# Mutating a minibinder against a MarR family regulator

A lone tryptophan sits among the aliphatic and charged side chains of a largely helical site on the target, a MarR family winged helix-turn-helix transcriptional regulator from Pseudomonadota.

Target sequence: MAEHIADPEADRTLTLAGDLRVALGAVIRRLRDQANPGDLTWSQKSVLSRIEREGPATISALARAEGVRPQSMGATVSGLETAGWLHGAPDPNDGRQTVLSLTPACVDMIRA

Starting binder, 82 residues: QSIKEILKEFDKELDEEIEEQEKIGDEGAIEKVLEFLIRLLKKLNDKILEIKKLSMRDIFKVIDFLKEIIKKFINFMEAINQ

Predicted starting complex, target first:
Amino acid sequence: MAEHIADPEADRTLTLAGDLRVALGAVIRRLRDQANPGDLTWSQKSVLSRIEREGPATISALARAEGVRPQSMGATVSGLETAGWLHGAPDPNDGRQTVLSLTPACVDMIRA
Amino acid sequence: QSIKEILKEFDKELDEEIEEQEKIGDEGAIEKVLEFLIRLLKKLNDKILEIKKLSMRDIFKVIDFLKEIIKKFINFMEAINQ
């Protein structure tokens, strides 16, 4: 916490951080305004994009990569599975974990 | 101009700015790259507006680009602080 008169360098950095947040938000809102098959959230799009680019992944790997808790990623993935965009199968290297991959419907939706 | 070409251009511009500020390495380098990022995002927003409709694949490319430029900025901050 600042104890005294604001530090000019810290004030400038805080201003720029706010400006960055606004600029990012504007791009994110612009993307949201595009056509949105299945009414996908940002988190859902981010997960689908990652699996499409990097291949099948576990919930724990996705959670680490996306910077969220496994419970939050579990909810995101569950919504995608229910909607028919993701499919889970046991991890051949660790049967306690589920590996998530894109369904054919999801691949078709991305390619459309 | 495709979204892929636009993002490739912007990624190159960011790499060049980061490289320049790393070479100089002076006080204020972080703020300069941050200001550059803000301008780059504003240009990206304008370019997306000019495109009438993005495919889902193009949307994914933009999402991945946003993640990557933030990662590059964080790596830059770590390098300067060393």

Nothing was measured at the bench: all structures and effects on binding were a model's predictions.

Binder helix 2 lay along the target from Glu9 to Arg30, the following loop met target Gln34, and helix 3 covered the area around target Trp42. A script chose the mutations, always in the binder, and each variant was built from the running best and compared with it.

## p.Leu34Lys, p.Ile48Val and p.Lys53Arg

Binder Leu34 rested on target Leu16 and Leu20, Ile48 on target Arg30, and Lys53 grazed target Gln34 and Ala35. The variant was predicted to diminish binding and was dropped. Lys34 formed a salt bridge with target Asp19 but left Leu16, while the other mutated positions changed little. The bridge may not have repaid the lost hydrophobic packing.

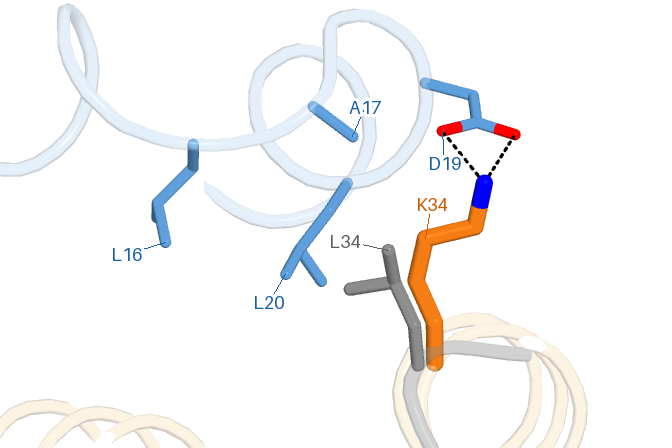
Mutation p.Leu34Lys near target Leu16, Asp19 and Leu20, with the old side chain gray, the new one orange and target residues blue. The close-ups each come from a single predicted structure, whose polar contacts are dashed; a bond that most other predictions lack is treated as absent in the text.

## p.Leu54Asn, p.Asp64Gly and p.Leu66Tyr

In the binder loop, Leu54 held target Gln34. On helix 3, Asp64 bonded to target Ser49 and Arg53, and Leu66 touched target Val27 and Trp42. These mutations were predicted to be very harmful and were discarded. No reliable pose emerged, though glycine could have destabilized the helix, or tyrosine crowded a nonpolar patch.

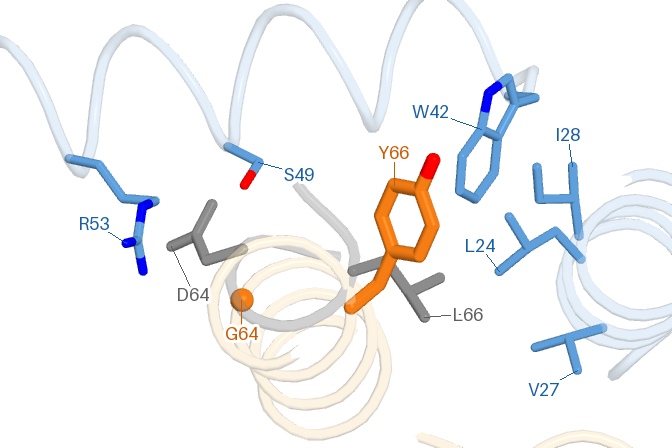
Mutations p.Leu66Tyr and p.Asp64Gly with target Val27, Trp42, Ser49 and Arg53.

## p.Gly28Asp, p.Phe60Leu and p.Leu66Ile

Binder Gly28 had no steady partner, Phe60 lay against target Lys45, Leu48, Ser49 and Ile110, and Leu66 against target Val27 and Trp42. Predicted to boost binding, this variant became the running best. Asp28 paired with target Arg12, Leu60 kept its predecessor's partners except Leu48, and Ile66 retained target Val27. The added charge or a better fit of helix 3 may have contributed.

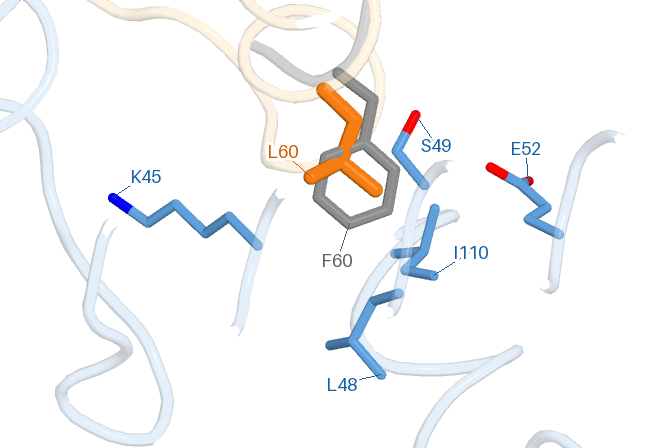
Mutation p.Phe60Leu among target Lys45, Leu48, Ser49 and Ile110.

## p.Glu31Asn, p.Asn45Asp and p.Ile63Met

On binder helix 2, Glu31 hydrogen-bonded to target Thr13 and Asn45 to target Arg30; on helix 3, Ile63 touched target Trp42, Lys45 and Ser46. The set was predicted to be helpful and was carried forward. Asn31 hydrogen-bonded to target Glu9 and Thr13, Asp45 formed a salt bridge with target Arg30, and Met63 kept the same neighbors. A neutral amide beside an acid, and an acid beside arginine, plausibly outweighed the loss of binder Asp28's salt bridge.

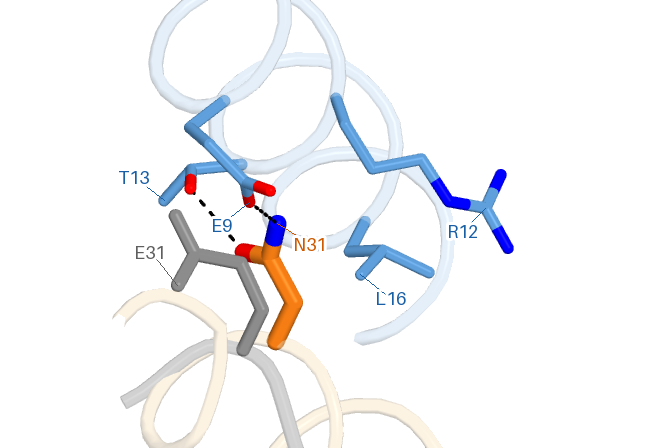
Mutation p.Glu31Asn beside target Glu9, Arg12, Thr13 and Leu16.

## p.Leu41Ala, p.Ile48Leu and p.Asp64Ser

Binder Leu41 covered target Ala23, Leu24 and Val27, Ile48 met target Arg30, and Asp64 engaged target Ser49 and Arg53. Binding was predicted to diminish, so the running best stood. Ala41 reached only target Ala23, Leu48 added a backbone hydrogen bond to target Gln34, and Ser64 merely leaned on target Arg53. Lost packing or lost polar bonds could have been responsible.

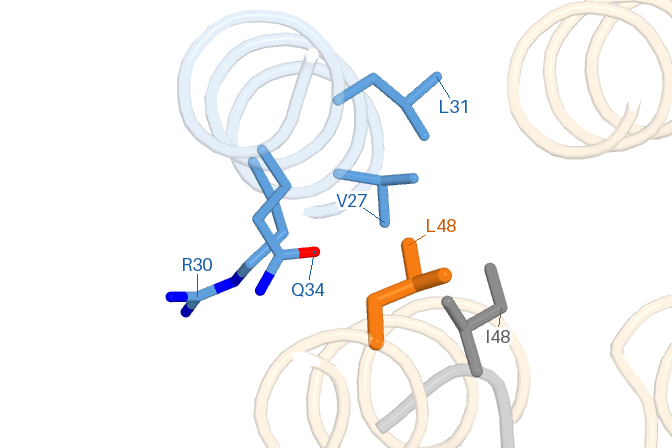
Mutation p.Ile48Leu with target Val27, Arg30, Leu31 and Gln34.

## p.Ile48Leu, p.Leu49Lys and p.Asp64Ser

Binder Ile48 and Leu49 both lay against target Arg30, while Asp64 bonded to target Ser49 and Arg53. The combination was predicted to be harmless but brought no gain and was not kept. Lys49 stayed against Arg30 despite their like charges, and Ser64 hydrogen-bonded to target Glu52. Since the other two mutations were shared with the preceding variant, p.Leu41Ala became the likely cause of that earlier decline.

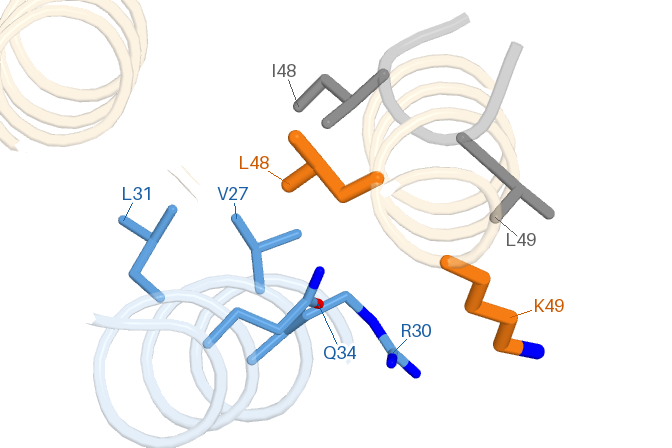
Mutations p.Ile48Leu and p.Leu49Lys near target Arg30 and Gln34.

## p.Glu35Ile, p.Leu54Ile and p.Ile59Val

Binder Glu35 made a salt bridge with target Arg12, and Leu54 and Ile59 both contacted target Gln34. The changes were predicted to be harmful and were set aside. Ile35 touched target Leu16 without the bridge, Ile54 lost the backbone hydrogen bond to Gln34, and Val59 met target Lys45 instead. The missing polar links offered a plausible explanation.

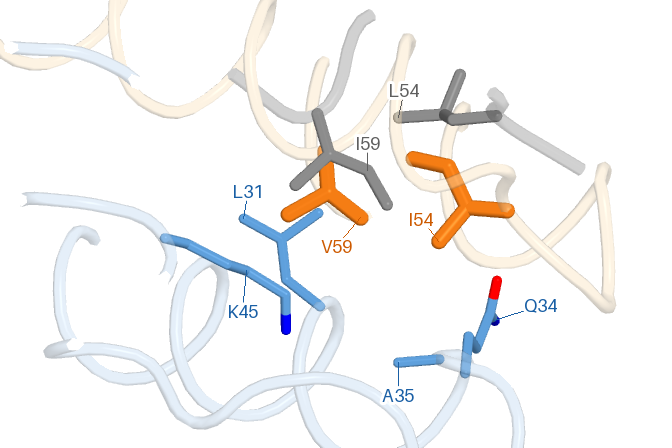
Mutations p.Leu54Ile and p.Ile59Val with target Leu31, Gln34 and Lys45.

## p.Glu19Asp, p.Leu37Pro and p.Leu49Lys

Glu19 on binder helix 1 had no lasting target contact; on helix 2, Leu37 brushed target Leu20 and Leu49 lay on target Arg30. Together the mutations were predicted to boost binding, and all joined the running best. Pro37 settled against Leu20, Lys49 stayed on Arg30, and Asp19 remained off the interface. Proline usually strains a helix, and these modest contact changes did not clearly explain the gain.

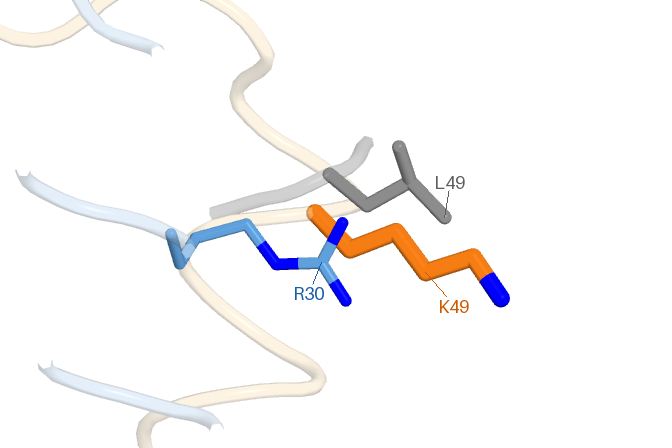
Mutation p.Leu49Lys beside target Arg30.

## p.Glu35Tyr, p.Met56Asp and p.Arg57Tyr

Binder Glu35 paired with target Arg12, Met56 nestled among target Pro37, Lys45, Met109 and Ile110, and Arg57 bonded to target Glu52 and the Ile110 backbone. Predicted binding diminished sharply, and the variant was rejected. In a shifted pose, Tyr35 hydrogen-bonded to target Asp19, Asp56 paired with target Lys45 but approached Asp39, and Tyr57 reached target Trp85. These new contacts apparently could not replace the old ones, including binder Asn31's lost hydrogen bonds.

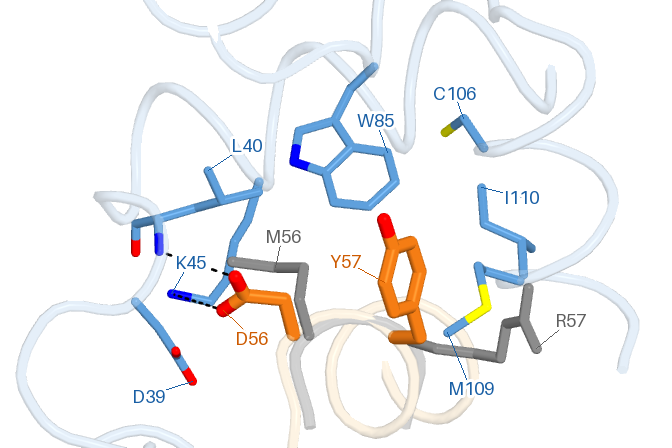
Mutations p.Met56Asp and p.Arg57Tyr near target Asp39, Lys45, Trp85 and Ile110, with the old binder laid onto the new pose.

## p.Leu54Ser, p.Arg57Val and p.Asp64Tyr

Binder Leu54 held target Gln34, while Arg57 and Asp64 formed salt bridges with target Glu52 and Arg53, respectively. This set was predicted to be severely harmful and went no further. The binder could not be placed with confidence, perhaps because neither valine nor tyrosine could sustain those bridges.

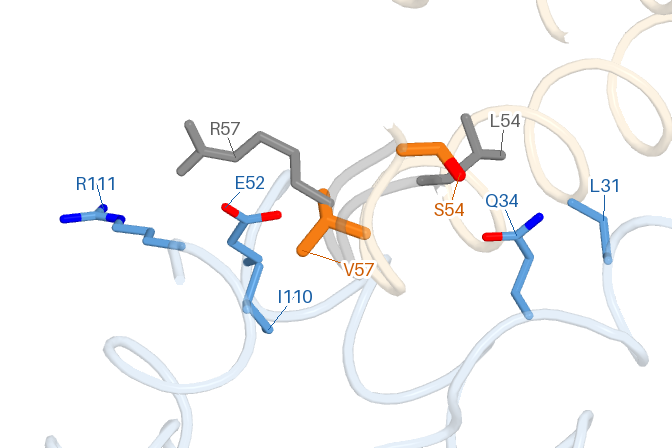
Mutations p.Arg57Val and p.Leu54Ser overlaid on the earlier pose, near target Gln34, Glu52 and Ile110.

## p.Asn31Tyr, p.Asp45Gln and p.Lys53Thr

Binder Asn31 hydrogen-bonded to target Glu9 and Thr13, Asp45 paired with target Arg30, and Lys53 skimmed target Gln34. The variant was predicted to diminish binding greatly and was dropped. Tyr31 preserved much of asparagine's network, but Gln45 touched target Ala26 in place of Arg30, and binder Lys52 lost its backbone bond to Gln34. The broken salt bridge was a likely contributor, though it was not tested alone.

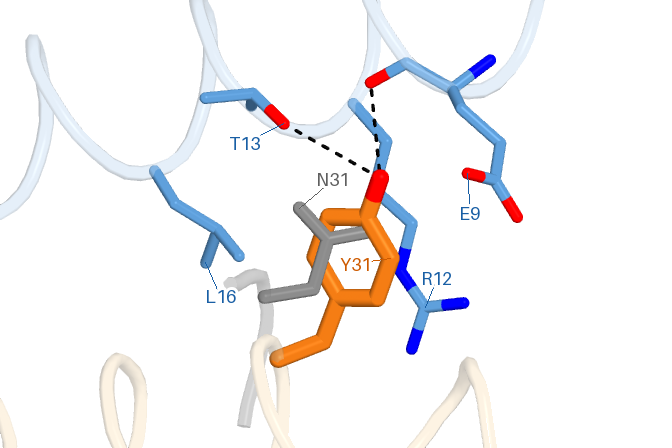
Mutation p.Asn31Tyr with target Glu9, Arg12, Thr13 and Leu16.

## p.Asn31Met, p.Lys52Leu and p.Asp64Ser

Hydrogen bonds linked binder Asn31 to target Glu9 and Thr13, the Lys52 backbone to target Gln34, and Asp64 to target Ser49. Predicted to be highly harmful, these mutations were not retained. There was no dependable pose to inspect. Ser64 had been tolerated before, so suspicion fell on the other two, particularly methionine's inability to reproduce the amide's hydrogen bonds.

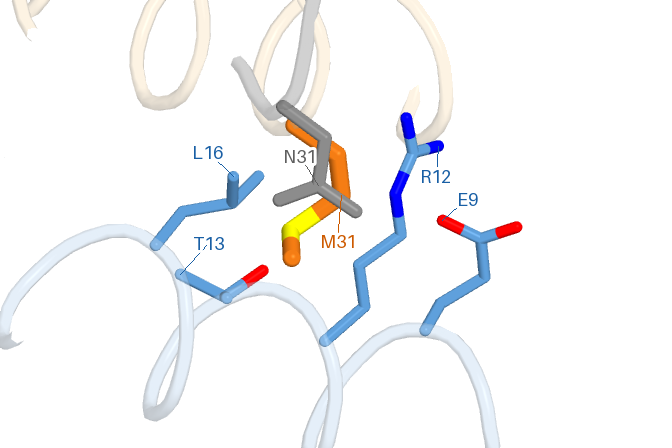
Mutation p.Asn31Met overlaid on the earlier pose, beside target Glu9 and Thr13.

## p.Leu44Trp, p.Ile48Trp and p.Arg57Asn

Binder Leu44 only grazed target Val27, Ile48 met target Arg30, and Arg57 engaged target Glu52 and Ile110. Binding was predicted to diminish steeply, leaving the running best unchanged. Trp44 found no steady partner, Trp48 spread over target Val27, Arg30 and Leu31, and Asn57 kept Ile110 but lost the Glu52 salt bridge. That loss, or awkward bulk on helix 2, may have outweighed the wider packing.

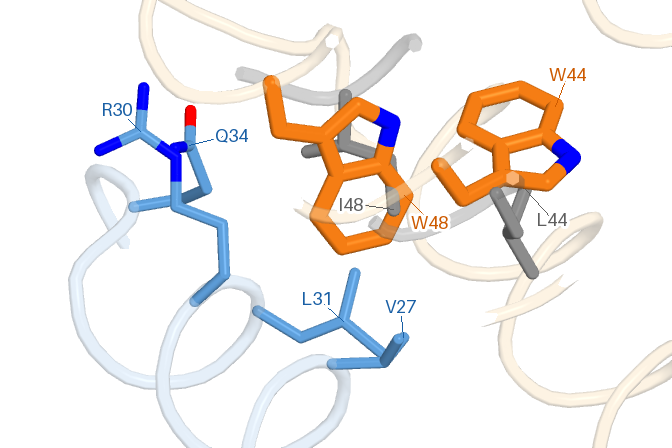
Mutations p.Ile48Trp and p.Leu44Trp near target Val27, Arg30 and Leu31.

## p.Asp28Tyr, p.Lys53Gln and p.Leu60Tyr

Binder Asp28 sat near the like charge of target Glu9, Lys53 brushed target Gln34, and Leu60 fitted against target Lys45, Ser49 and Ile110. The trio was predicted to be very harmful and was discarded. Its pose was uncertain. Phenylalanine had once fitted at binder position 60, so any trouble there might have come from tyrosine's added hydroxyl.

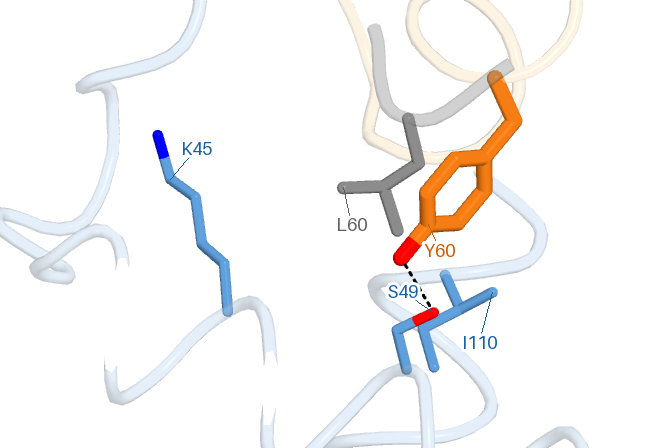
Mutation p.Leu60Tyr among target Lys45, Ser49 and Ile110.

## p.Leu41Asn, p.Lys52Asn and p.Leu60Tyr

Binder Leu41 covered target Ala23, Leu24 and Val27, Lys52 bonded through its backbone to target Gln34, and Leu60 met target Lys45, Ser49 and Ile110. Modelled binding diminished markedly, and none of the changes was kept. No trustworthy arrangement was found. A polar Asn41 probably suited its hydrophobic patch poorly, and Tyr60 again came under suspicion without being isolated.

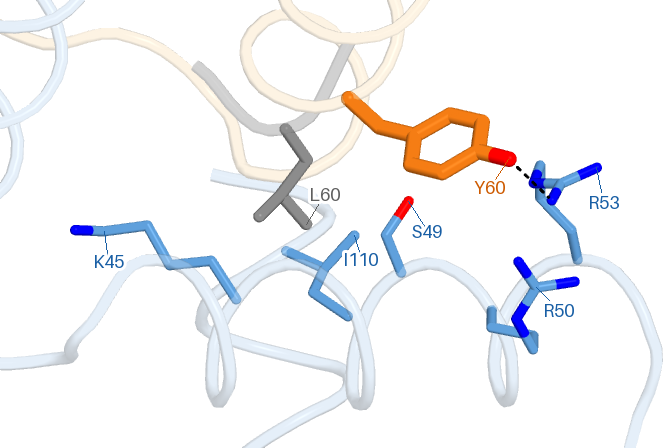
Mutation p.Leu60Tyr with target Lys45, Ser49, Arg53 and Ile110.

## p.Ile38Met, p.Lys49Tyr and p.Val62Glu

Binder Ile38 lay on target Leu16, Asp19 and Leu20, Lys49 on target Arg30, and Val62 on target Leu31. The mutations were predicted to be strongly harmful and were left behind. The model settled on no clear pose; pressing glutamate's charge against a leucine was one plausible cause.

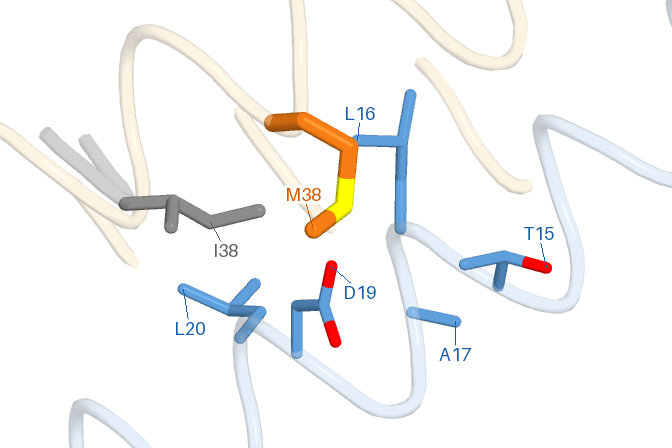
Mutation p.Ile38Met overlaid on the earlier pose, near target Leu16, Asp19 and Leu20.

## p.Asn31His, p.Lys52Arg and p.Leu60Ile

Binder Asn31 bonded to target Glu9 and Thr13, the Lys52 backbone to target Gln34, and Leu60 touched target Lys45, Ser49 and Ile110. The variant was predicted to diminish binding drastically and was not adopted. Without a credible pose, contacts could not explain why such conservative changes cost so much, although side-chain shape at binder positions 31 or 60 may have mattered.

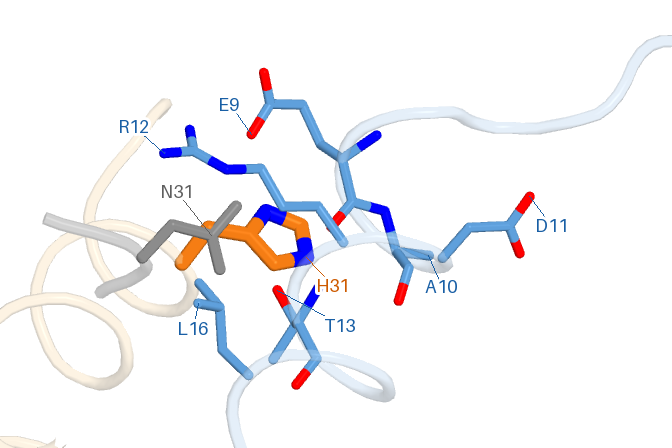
Mutation p.Asn31His overlaid on the earlier pose, beside target Glu9, Arg12 and Thr13.

## The final design and what the target wants

The overall best combined p.Glu19Asp, p.Gly28Asp, p.Glu31Asn, p.Leu37Pro, p.Asn45Asp, p.Leu49Lys, p.Phe60Leu, p.Ile63Met and p.Leu66Ile. Together they were predicted to boost binding greatly over the start, with a confidently modelled interface.

Final sequence: QSIKEILKEFDKELDEEIDEQEKIGDEDAINKVLEFPIRLLKKLDDKIKEIKKLSMRDILKVMDFIKEIIKKFINFMEAINQ

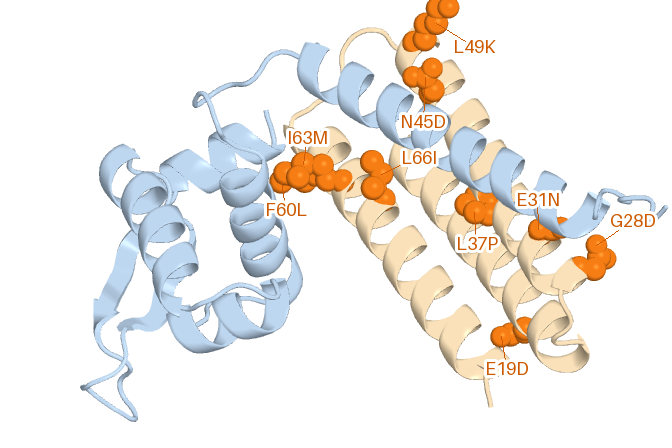
The whole final complex, with the target pale blue, the binder pale orange and side chains that differ from the start as orange spheres.

The predictions favored a nonpolar, mostly aliphatic core: binder Leu34, Ile38 and Leu41 along the target helix from Leu16 to Val27, Val62 on target Leu31, Ile66 on target Leu24 and Val27, Met56 and Leu60 against target Lys45 and Ile110, and Met63 on target Trp42.

Around that core they favored matched polar groups: a small neutral amide at binder position 31 for target Glu9 and Thr13, acids at 35 and 45 for target Arg12 and Arg30, arginine at 57 for target Glu52, and a loop backbone available to target Gln34. Binder Asp64 paired with target Arg53, though serine appeared tolerable there.

Because mutations came in groups, the cautions remained inferences. The predictions disfavored variants that put charge on hydrophobic contacts at binder positions 34, 56 or 62, made 41 small or polar, removed the salt bridges at 35, 45 or 57, or introduced large aromatics at 31, 44, 48 or 60, even where new contacts appeared.